# Shaping a minibinder for a Roadblock/LAMTOR2 domain

A phenylalanine sits on a strand of the target, with hydrophobic side chains around it and charged loops nearby. The target is a Roadblock/LAMTOR2 domain-containing protein from the candidate division Zixibacteria, and the binder is a helical protein of 94 residues. All structures and binding effects here are computed predictions, and none has been measured.

Target sequence: MSRIKAVKNQDKFQMAVKYLSEYAGVKGAVIADSEGLVIAQIGTEGFDAETFCALALELSSSLDAILPRLFQPGVEYLAIKTRQDWLTVARSAPFLLIVSAERTADELLTVRIGRALEMISSHLKNKYPQVITAGSNGIKAKNMEAIHV

Starting binder: MSPDEREAERLLEELVEFLERQLPSLSGGRRQVRELLRRARRTFRRDPEAAARDLVVAAILFDFSREQMREFHRLFVRFAELAARISARRARRR

Predicted structure:
């Protein structure tokens, strides 16, 4: 009988990108932090995770600068479809998930992306139930107090 | 520099040192953690809350046990509180 081992955080990140990479039409998947530091990746030969992260951050930042005229800031999900490509950027603070796929990939890829994010968030919530809230807002809110100026 | 800023900077160095002591036992992601710690030091004065976010990501990459994460959190809570207070005061002065 083999010894039961706890799943390491890095292994869960790798499982999530592998789960995505196995979907037909996916060319690459990346988990990064909010500044574009690559944490986990899988992709076909020539997939450049760091370039996709830089582009995803630039797009997200540009939209966050433009959209506040109409919406609350903080783009959570961005999908760009061209004739040949489907790029998805999904935020689950403090992480970004970036998926590059063929335009012809089945639309259920969106569901698979949601499941990958849930794999990560559920793992972290289960492992650190009282400490890790996603993103700075959770930490800030927990420790905010009124400040007089 | 305000008293809050001085205390927060001292706590940042304590937290970074705590995490740096754990680096030799880290089997993967050491380069990413080093970059996060470097980034936290570099950005602290401009954006203390961004430095706090960097420390959280670094802690996740260490794959701490629940007990180790609670230990990190006890140290981190005061830093995060000060970072939020500093940011709030700066926003009012602008």
């Amino acid at each position: 009988m083999s010894r039961i081992k706890a799943v390491k955080n890095q292994d869960k990140f790798q499982m999530a990108v592998k789960y995505l990479s196995e979907y037909a039409g996916v060319k690459g998947a990346v988990i990064a932090d909010s500044e574009g530091l690559v944490i986990a990746q899988i992709g076909t030969e020539g997939f450049d995770a760091e370039t996709f992260c830089a582009l995803a951050l630039e797009l997200s930042s540009s939209l966050d600068a433009i959209l506040p005229r109409l919406f609350q800031p903080g783009v959570e999900y961005l999908a760009i479809k061209t004739r040949q490509d489907w790029l998805t950027v999904a935020r689950s603070a403090p992480f970004l998930l970036i998926v590059s796929a063929e335009r012809t990939a089945d639309e259920l890829l969106t569901v698979r992306i949601g499941r990958a994010l849930e794999m990560i968030s559920s793992h972290l919530k289960n492992k650190y139930p009282q400490v890790i809230t996603a993103g700075s807002n959770g930490i800030k809110a927990k420790n905010m107090e009124a400040i007089h100026v | 520099m305000s008293p809050d800023e001085r205390e927060a900077e001292r706590l940042l160095e304590e937290l970074v040192e705590f995490l740096e002591r754990q680096l030799p036992s880290l089997s993967g992601g050491r380069r990413q953690v080093r970059e996060l710690l470097r980034r936290a030091r570099r950005t602290f004065r401009r954006d203390p809350e961004a430095a706090a976010r960097d420390l959280v990501v670094a802690a996740i990459l260490f794959d701490f046990s629940r007990e180790q994460m609670r230990e990190f959190h006890r140290l981190f809570v005061r830093f995060a509180e000060l970072a939020a207070r500093i940011s709030a005061r700066r926003a009012r002065r602008r």

That phenylalanine is Phe95, and the binder's helix 3 lies against it. Helix 2 meets the target's loop around Leu37, and helix 4 runs past the target's Tyr128 and Val131. Each variant edits the best binder so far, called the template, and is compared with it.

## Helix 3 and its neighbours

What happens with Leu61→Thr in helix 3 and Glu81→Asp in helix 4? Computed binding goes down sharply. In the template, Leu61 grazes the target's Gln10, Phe13 and Ile39, while Glu81 lies near a like charge, the target's Glu145. The variant cannot be placed reliably, so there are no new contacts to read, and this pair alone cannot tell us which edit matters.

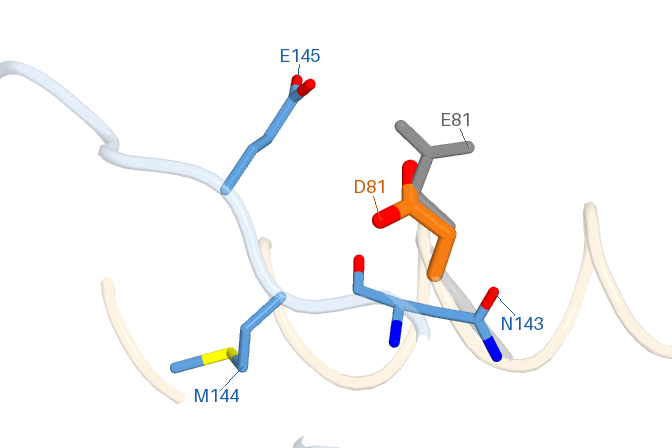
Glu81→Asp, laid onto the template's pose near the target's Met144 and Glu145, with the old side chain gray, the new one orange and target residues blue. Here and below, any dashes link polar atoms that lie close in one sampled model; the text goes by what most predictions agree on, which may be fewer bonds.

How does the binder take Ile60→Asn in helix 3, with Phe76→Met in helix 4? Predicted affinity falls. Ile60 rests on the target's Phe13, Phe95, Leu124 and Ile132 and makes a backbone hydrogen bond to its Asn9. Of these, asparagine keeps only Phe95, adding a hydrogen bond to the target's Ser122. Met76 reaches the target's Tyr128, where Phe76 had no steady partner. The binder also shifts, and its Asp63 and Phe64 lose their polar links to the target.

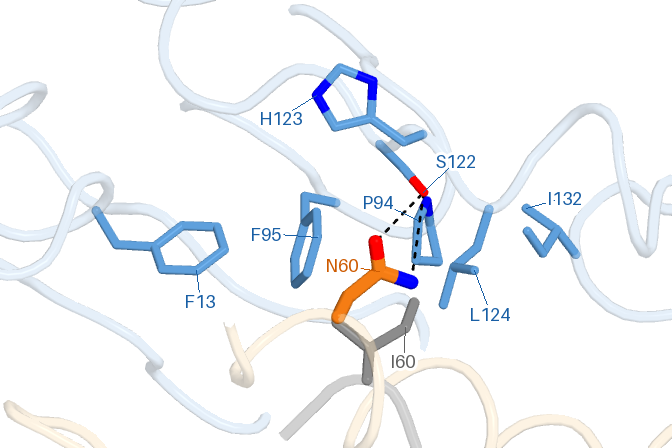
Ile60→Asn among the target's Phe13, Phe95, Ser122, Leu124 and Ile132.

What does Leu36→Phe do in helix 2? It is predicted to destabilize the complex severely. Leu36 lies against the target's Leu37, and with phenylalanine no dependable pose emerges. Both side chains are hydrophobic, so shape is the likely issue: a rigid ring may not fit where a branched leucine does.

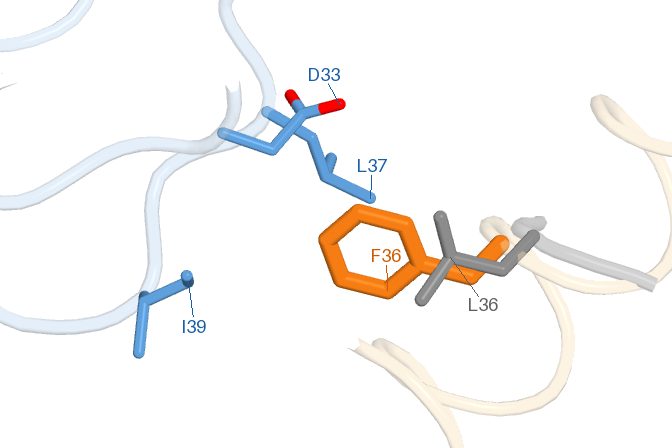
Leu36→Phe beside the target's Asp33, Leu37 and Ile39.

And Ile60→Gln on its own? Predicted affinity is essentially unchanged. Glutamine gives up the target's Phe13 and Ile132, but keeps Phe95, Leu124 and the backbone bond to Asn9, and hydrogen-bonds to Ser122. The binder's Asp63 and Phe64 lose the same links as before, so that loss is unlikely to explain the earlier drop by itself. Glutamine's extra length may preserve packing that asparagine cannot, although Phe76→Met clouds the comparison. The template keeps isoleucine.

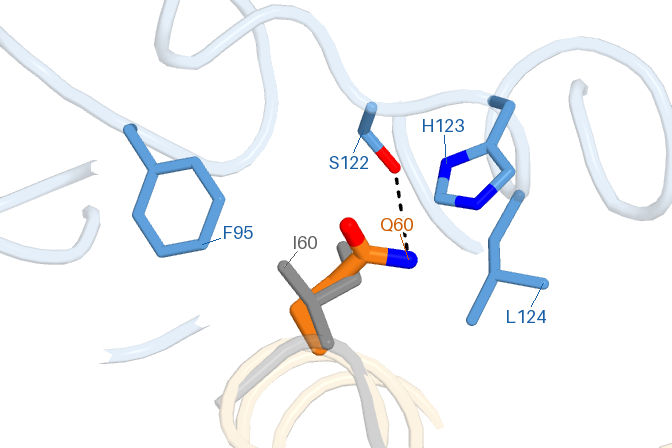
Ile60→Gln near the target's Phe95, Ser122 and Leu124, with the old binder laid onto the new pose.

## Helix 4 and position 56

What about Glu81→Asp alone? Computed binding holds about level, and the edit is not kept. In a shifted pose, the shorter acid leaves the target's Glu145 and just brushes its Lys142. This points to Leu61→Thr as the likely source of the first variant's large loss, perhaps because a small polar side chain serves poorly beside the target's Phe13 and Ile39.

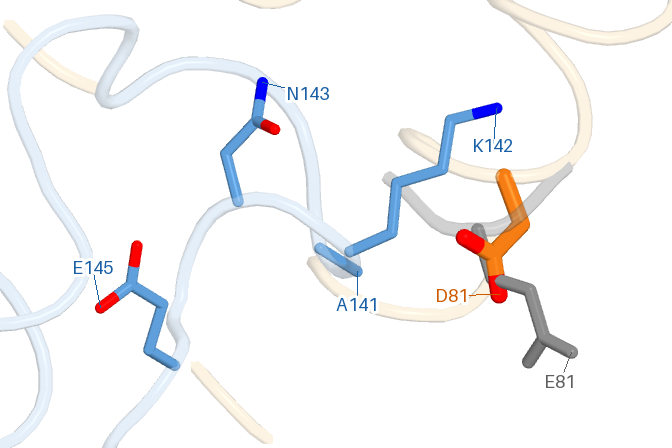
Glu81→Asp near the target's Lys142 and Glu145.

Where do Val56→Gln in helix 3 and Arg85→Trp in helix 4 lead? Predicted affinity rises, and both edits enter the template. As the pose shifts, position 56 trades packing on the target's Ile139 for light touches on its Pro94 and Ala134. Arg85 had no steady contact, whereas tryptophan lies on the target's Met144 and Glu145. A broad ring against methionine is a plausible source of the gain, but the edits are not tested separately.

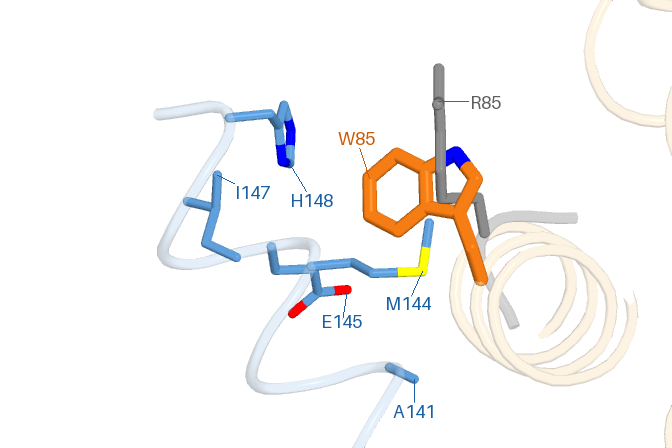
Arg85→Trp near the target's Met144 and Glu145.

What follows from Met69→Trp and Glu81→Arg, both in helix 4? Computed binding goes down. Tryptophan meets the same target residues as methionine, Tyr128 and Val131, so its bulk finds no new partner. Glu81 now lies against the target's Lys140 and Met144, and arginine keeps only Met144, possibly repelled by the lysine. The binder's Ile60 also leaves the target's Leu124, and its Arg66 loses a hydrogen bond to the backbone of the target's Lys127.

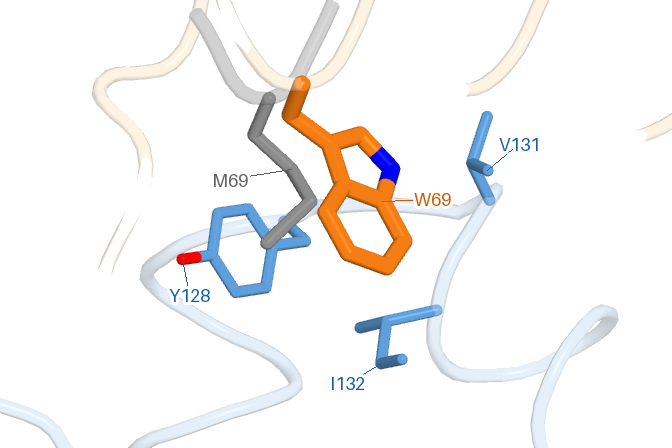
Met69→Trp beside the target's Tyr128, Val131 and Ile132.

Now, what of Gln56→Trp with Ala84→Gly in helix 4? The pair is predicted to stabilize the complex and is carried forward. Glutamine only skimmed the target, while tryptophan settles on its Val131 in an adjusted pose. Glycine gives up alanine's faint touch on the target's Ala141. Covering hydrophobic surface with a large ring seems the likelier benefit, though glycine may contribute.

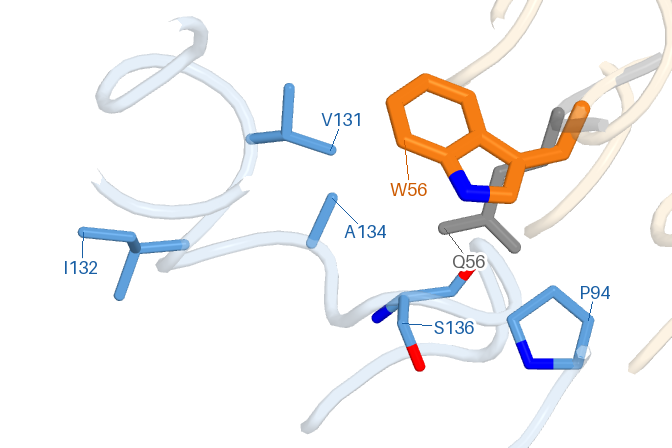
Gln56→Trp near the target's Pro94, Val131 and Ile132.

## The binder's loops and the helices beside them

How does Ile60→Asn fare alongside Phe64→Asp, in the loop after helix 3? Predicted affinity falls steeply, and the binder adopts a different pose. Asparagine again meets the target's Phe95 and Ser122, losing its Asn9, Phe13 and Leu124. Phe64 made a backbone hydrogen bond to the target's Tyr128, whereas aspartate only grazes its Asn9 and His123. Swapping an aromatic ring for a charge may unsettle the loop, but the blame cannot be divided.

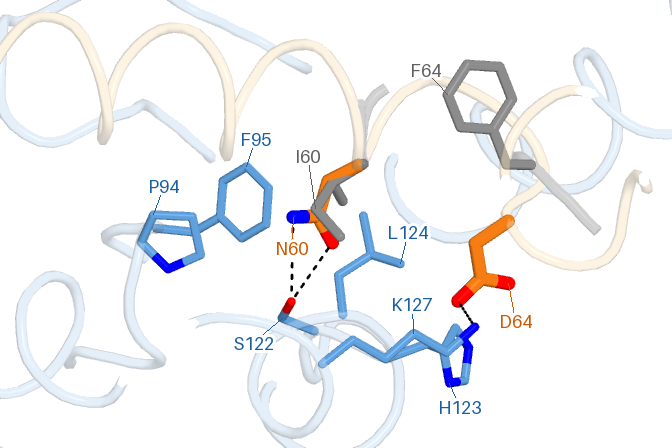
Ile60→Asn and Phe64→Asp near the target's Phe95, Ser122 and His123, with the old binder laid onto the new pose.

What does Gly28→Gln do in the loop before helix 2? Computed binding goes up, and the template takes the edit. Glycine had no steady contact, but glutamine packs against the target's Gln10 and forms a backbone hydrogen bond with it. With a shift in pose, the binder's Leu61 engages Gln10 in the same ways. This single edit earns the credit, probably by giving a polar edge of the site a partner long enough to reach it.

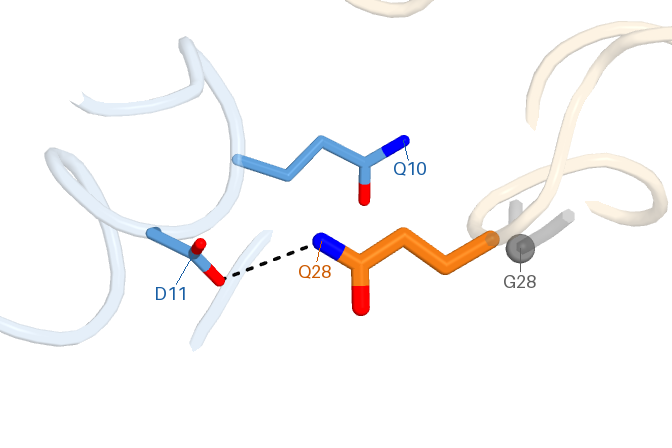
Gly28→Gln beside the target's Gln10 and Asp11.

What if Trp56→Val is combined with Arg66→Phe at the start of helix 4? Together they are predicted to destabilize the complex greatly. Trp56 now spans the target's Pro94, Val131 and Ile132, while valine manages only a glancing touch on Pro94. Phenylalanine keeps Arg66's packing on the target's Pro129 but loses its hydrogen bonds to the backbone of Asn126 and Lys127, which the ring cannot donate. Either loss could matter.

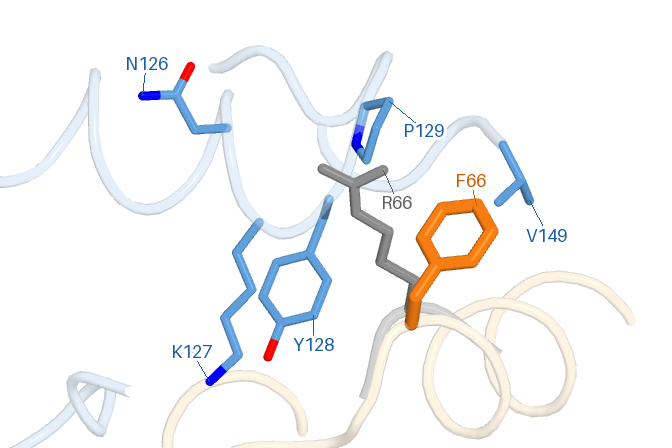
Arg66→Phe beside the target's Asn126, Lys127 and Pro129.

And Gln32→Arg in helix 2, with Glu81→Ala? Computed binding goes down a long way. Arginine still lies on the target's Leu37 but lacks glutamine's hydrogen bond to the backbone of its Val38. The pose shifts, and the binder's Gln28 and Leu61 lose their bonds to the target's Gln10. Position 81 has no steady contact before or after, so suspicion falls mainly on the arginine, without proof.

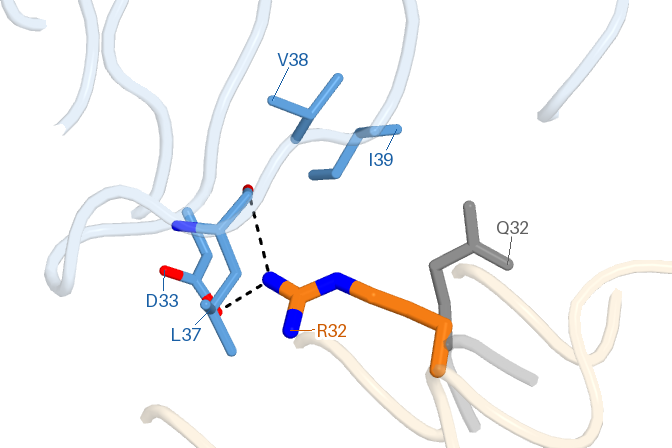
Gln32→Arg beside the target's Leu37 and Val38.

## Around the target's Val131 and Ile139

What comes of Glu35→Gln in helix 2, Phe62→Val in helix 3 and His73→Val in helix 4? Predicted affinity rises, and all three join the template. Their own contacts hardly explain it: the binder's position 35 still brushes the target's Leu37, position 62 has no steady partner, and position 73 still rests on the target's Val131. Elsewhere, the binder's Ser27 gains a hydrogen bond to the target's Lys8, and its Arg53 and Trp56 reach the target's Ile139, with Trp56 leaving Val131. The benefit may be indirect.

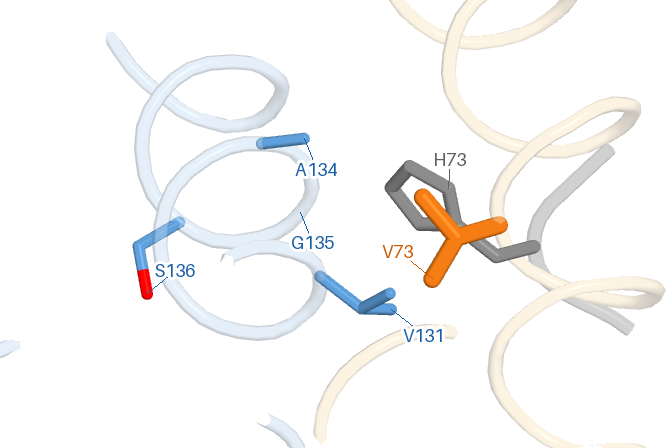
His73→Val near the target's Val131, Ala134 and Gly135.

How about two tyrosines, Arg39→Tyr in helix 2 and Met69→Tyr? Predicted affinity falls heavily. Tyr39 still packs on the target's Glu35 but cannot form arginine's salt bridge with its Asp33. Tyr69 keeps the target's Tyr128 and loses its Val131. In the shifted pose, the binder's Asp54 approaches the target's Glu35, and Trp56 slips off the target's Gly135 and Ile139. Removing a positive charge beside this acidic loop is a plausible cost, though not an isolated one.

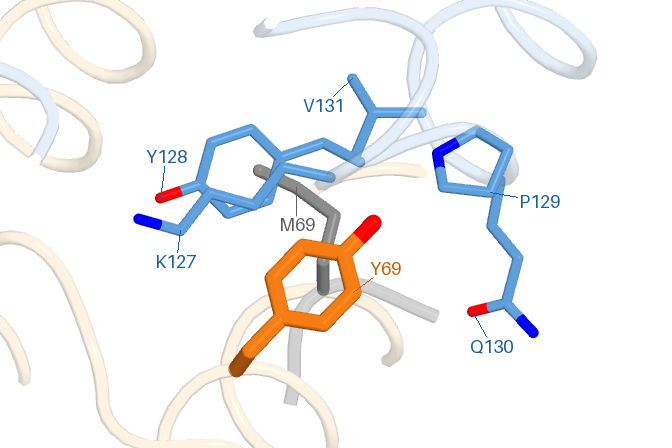
Met69→Tyr near the target's Tyr128 and Val131.

What do Arg53→Phe in helix 3 and Arg66→Ile bring? They are predicted to destabilize the complex. Phenylalanine packs on the target's Ile139 just as arginine did. Isoleucine touches the target's Tyr128 but loses Pro129 and the hydrogen bond to the backbone of Lys127. Both hydrophobic replacements of Arg66 give up that bond, suggesting that it matters, although each comes with a second edit.

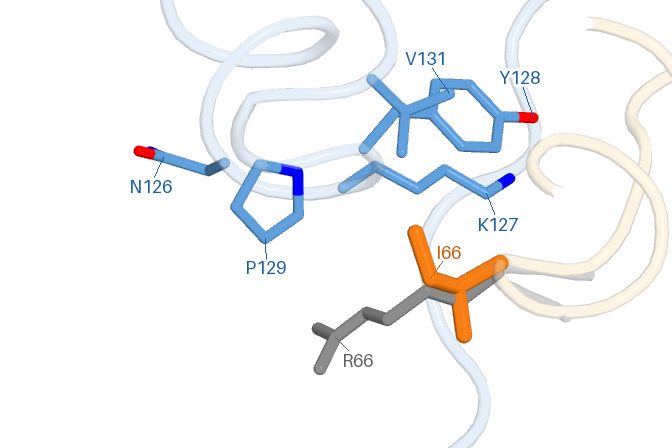
Arg66→Ile beside the target's Lys127, Tyr128 and Pro129.

What happens with Trp56→Ala and Trp85→Arg? Computed binding goes down sharply. Trp56 covers the target's Pro94, Ile132, Gly135 and Ile139, whereas alanine merely skims its Val131 and Gly135. Arg85 loses the target's Met144. The binder shifts, and its Ser27, Phe64 and Arg66 lose their hydrogen bonds to the target, so the rings may help position it as well as bury surface.

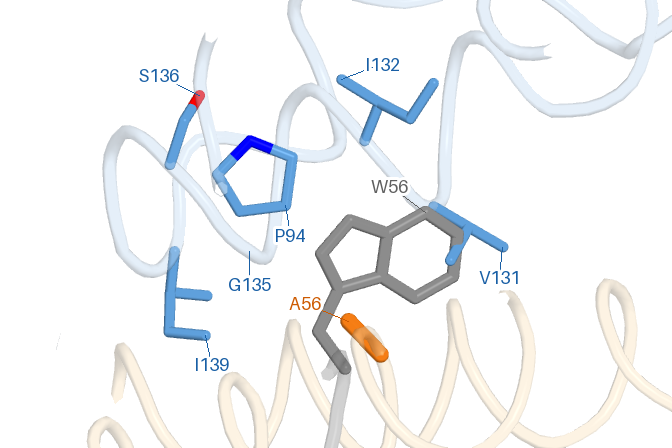
Trp56→Ala among the target's Pro94, Ile132, Gly135 and Ile139.

## What the target wants

The best design carries Gly28→Gln, Glu35→Gln, Val56→Trp, Phe62→Val, His73→Val, Ala84→Gly and Arg85→Trp. Its predicted affinity is far above that of the starting binder, and its interface is modelled with confidence.

Final binder: MSPDEREAERLLEELVEFLERQLPSLSQGRRQVRQLLRRARRTFRRDPEAAARDLWVAAILVDFSREQMREFVRLFVRFAELAGWISARRARRR

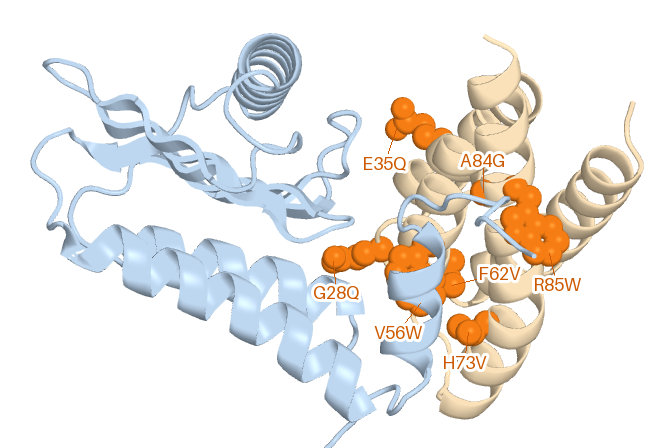
The final complex, with the target pale blue, the binder pale orange and side chains that differ from the start as orange spheres.

The predictions favor a hydrophobic face on helix 3: a large ring at position 56 across the target's Pro94, Ile132 and Ile139, with the binder's Val57, Ile60 and Leu61 over the patch around the target's Phe13 and Phe95. Position 60 also tolerates glutamine. On helix 4, they favor flexible methionine at 69 against the target's Tyr128 and Val131, and tryptophan at 85 against its Met144.

Around this core, they favor polar side chains with specific partners on the target: glutamine at 28 for Gln10, glutamine at 32 for the Val38 backbone, arginine at 39 for Asp33, and arginine at 66 for the Lys127 backbone.

They argue against phenylalanine in place of the binder's Leu36. Less firmly, because the edits come in pairs, they also disfavor rings at 69, small side chains at 56, asparagine at 60, threonine at 61, aspartate at 64, and replacing the polar partners at 32, 39 and 66.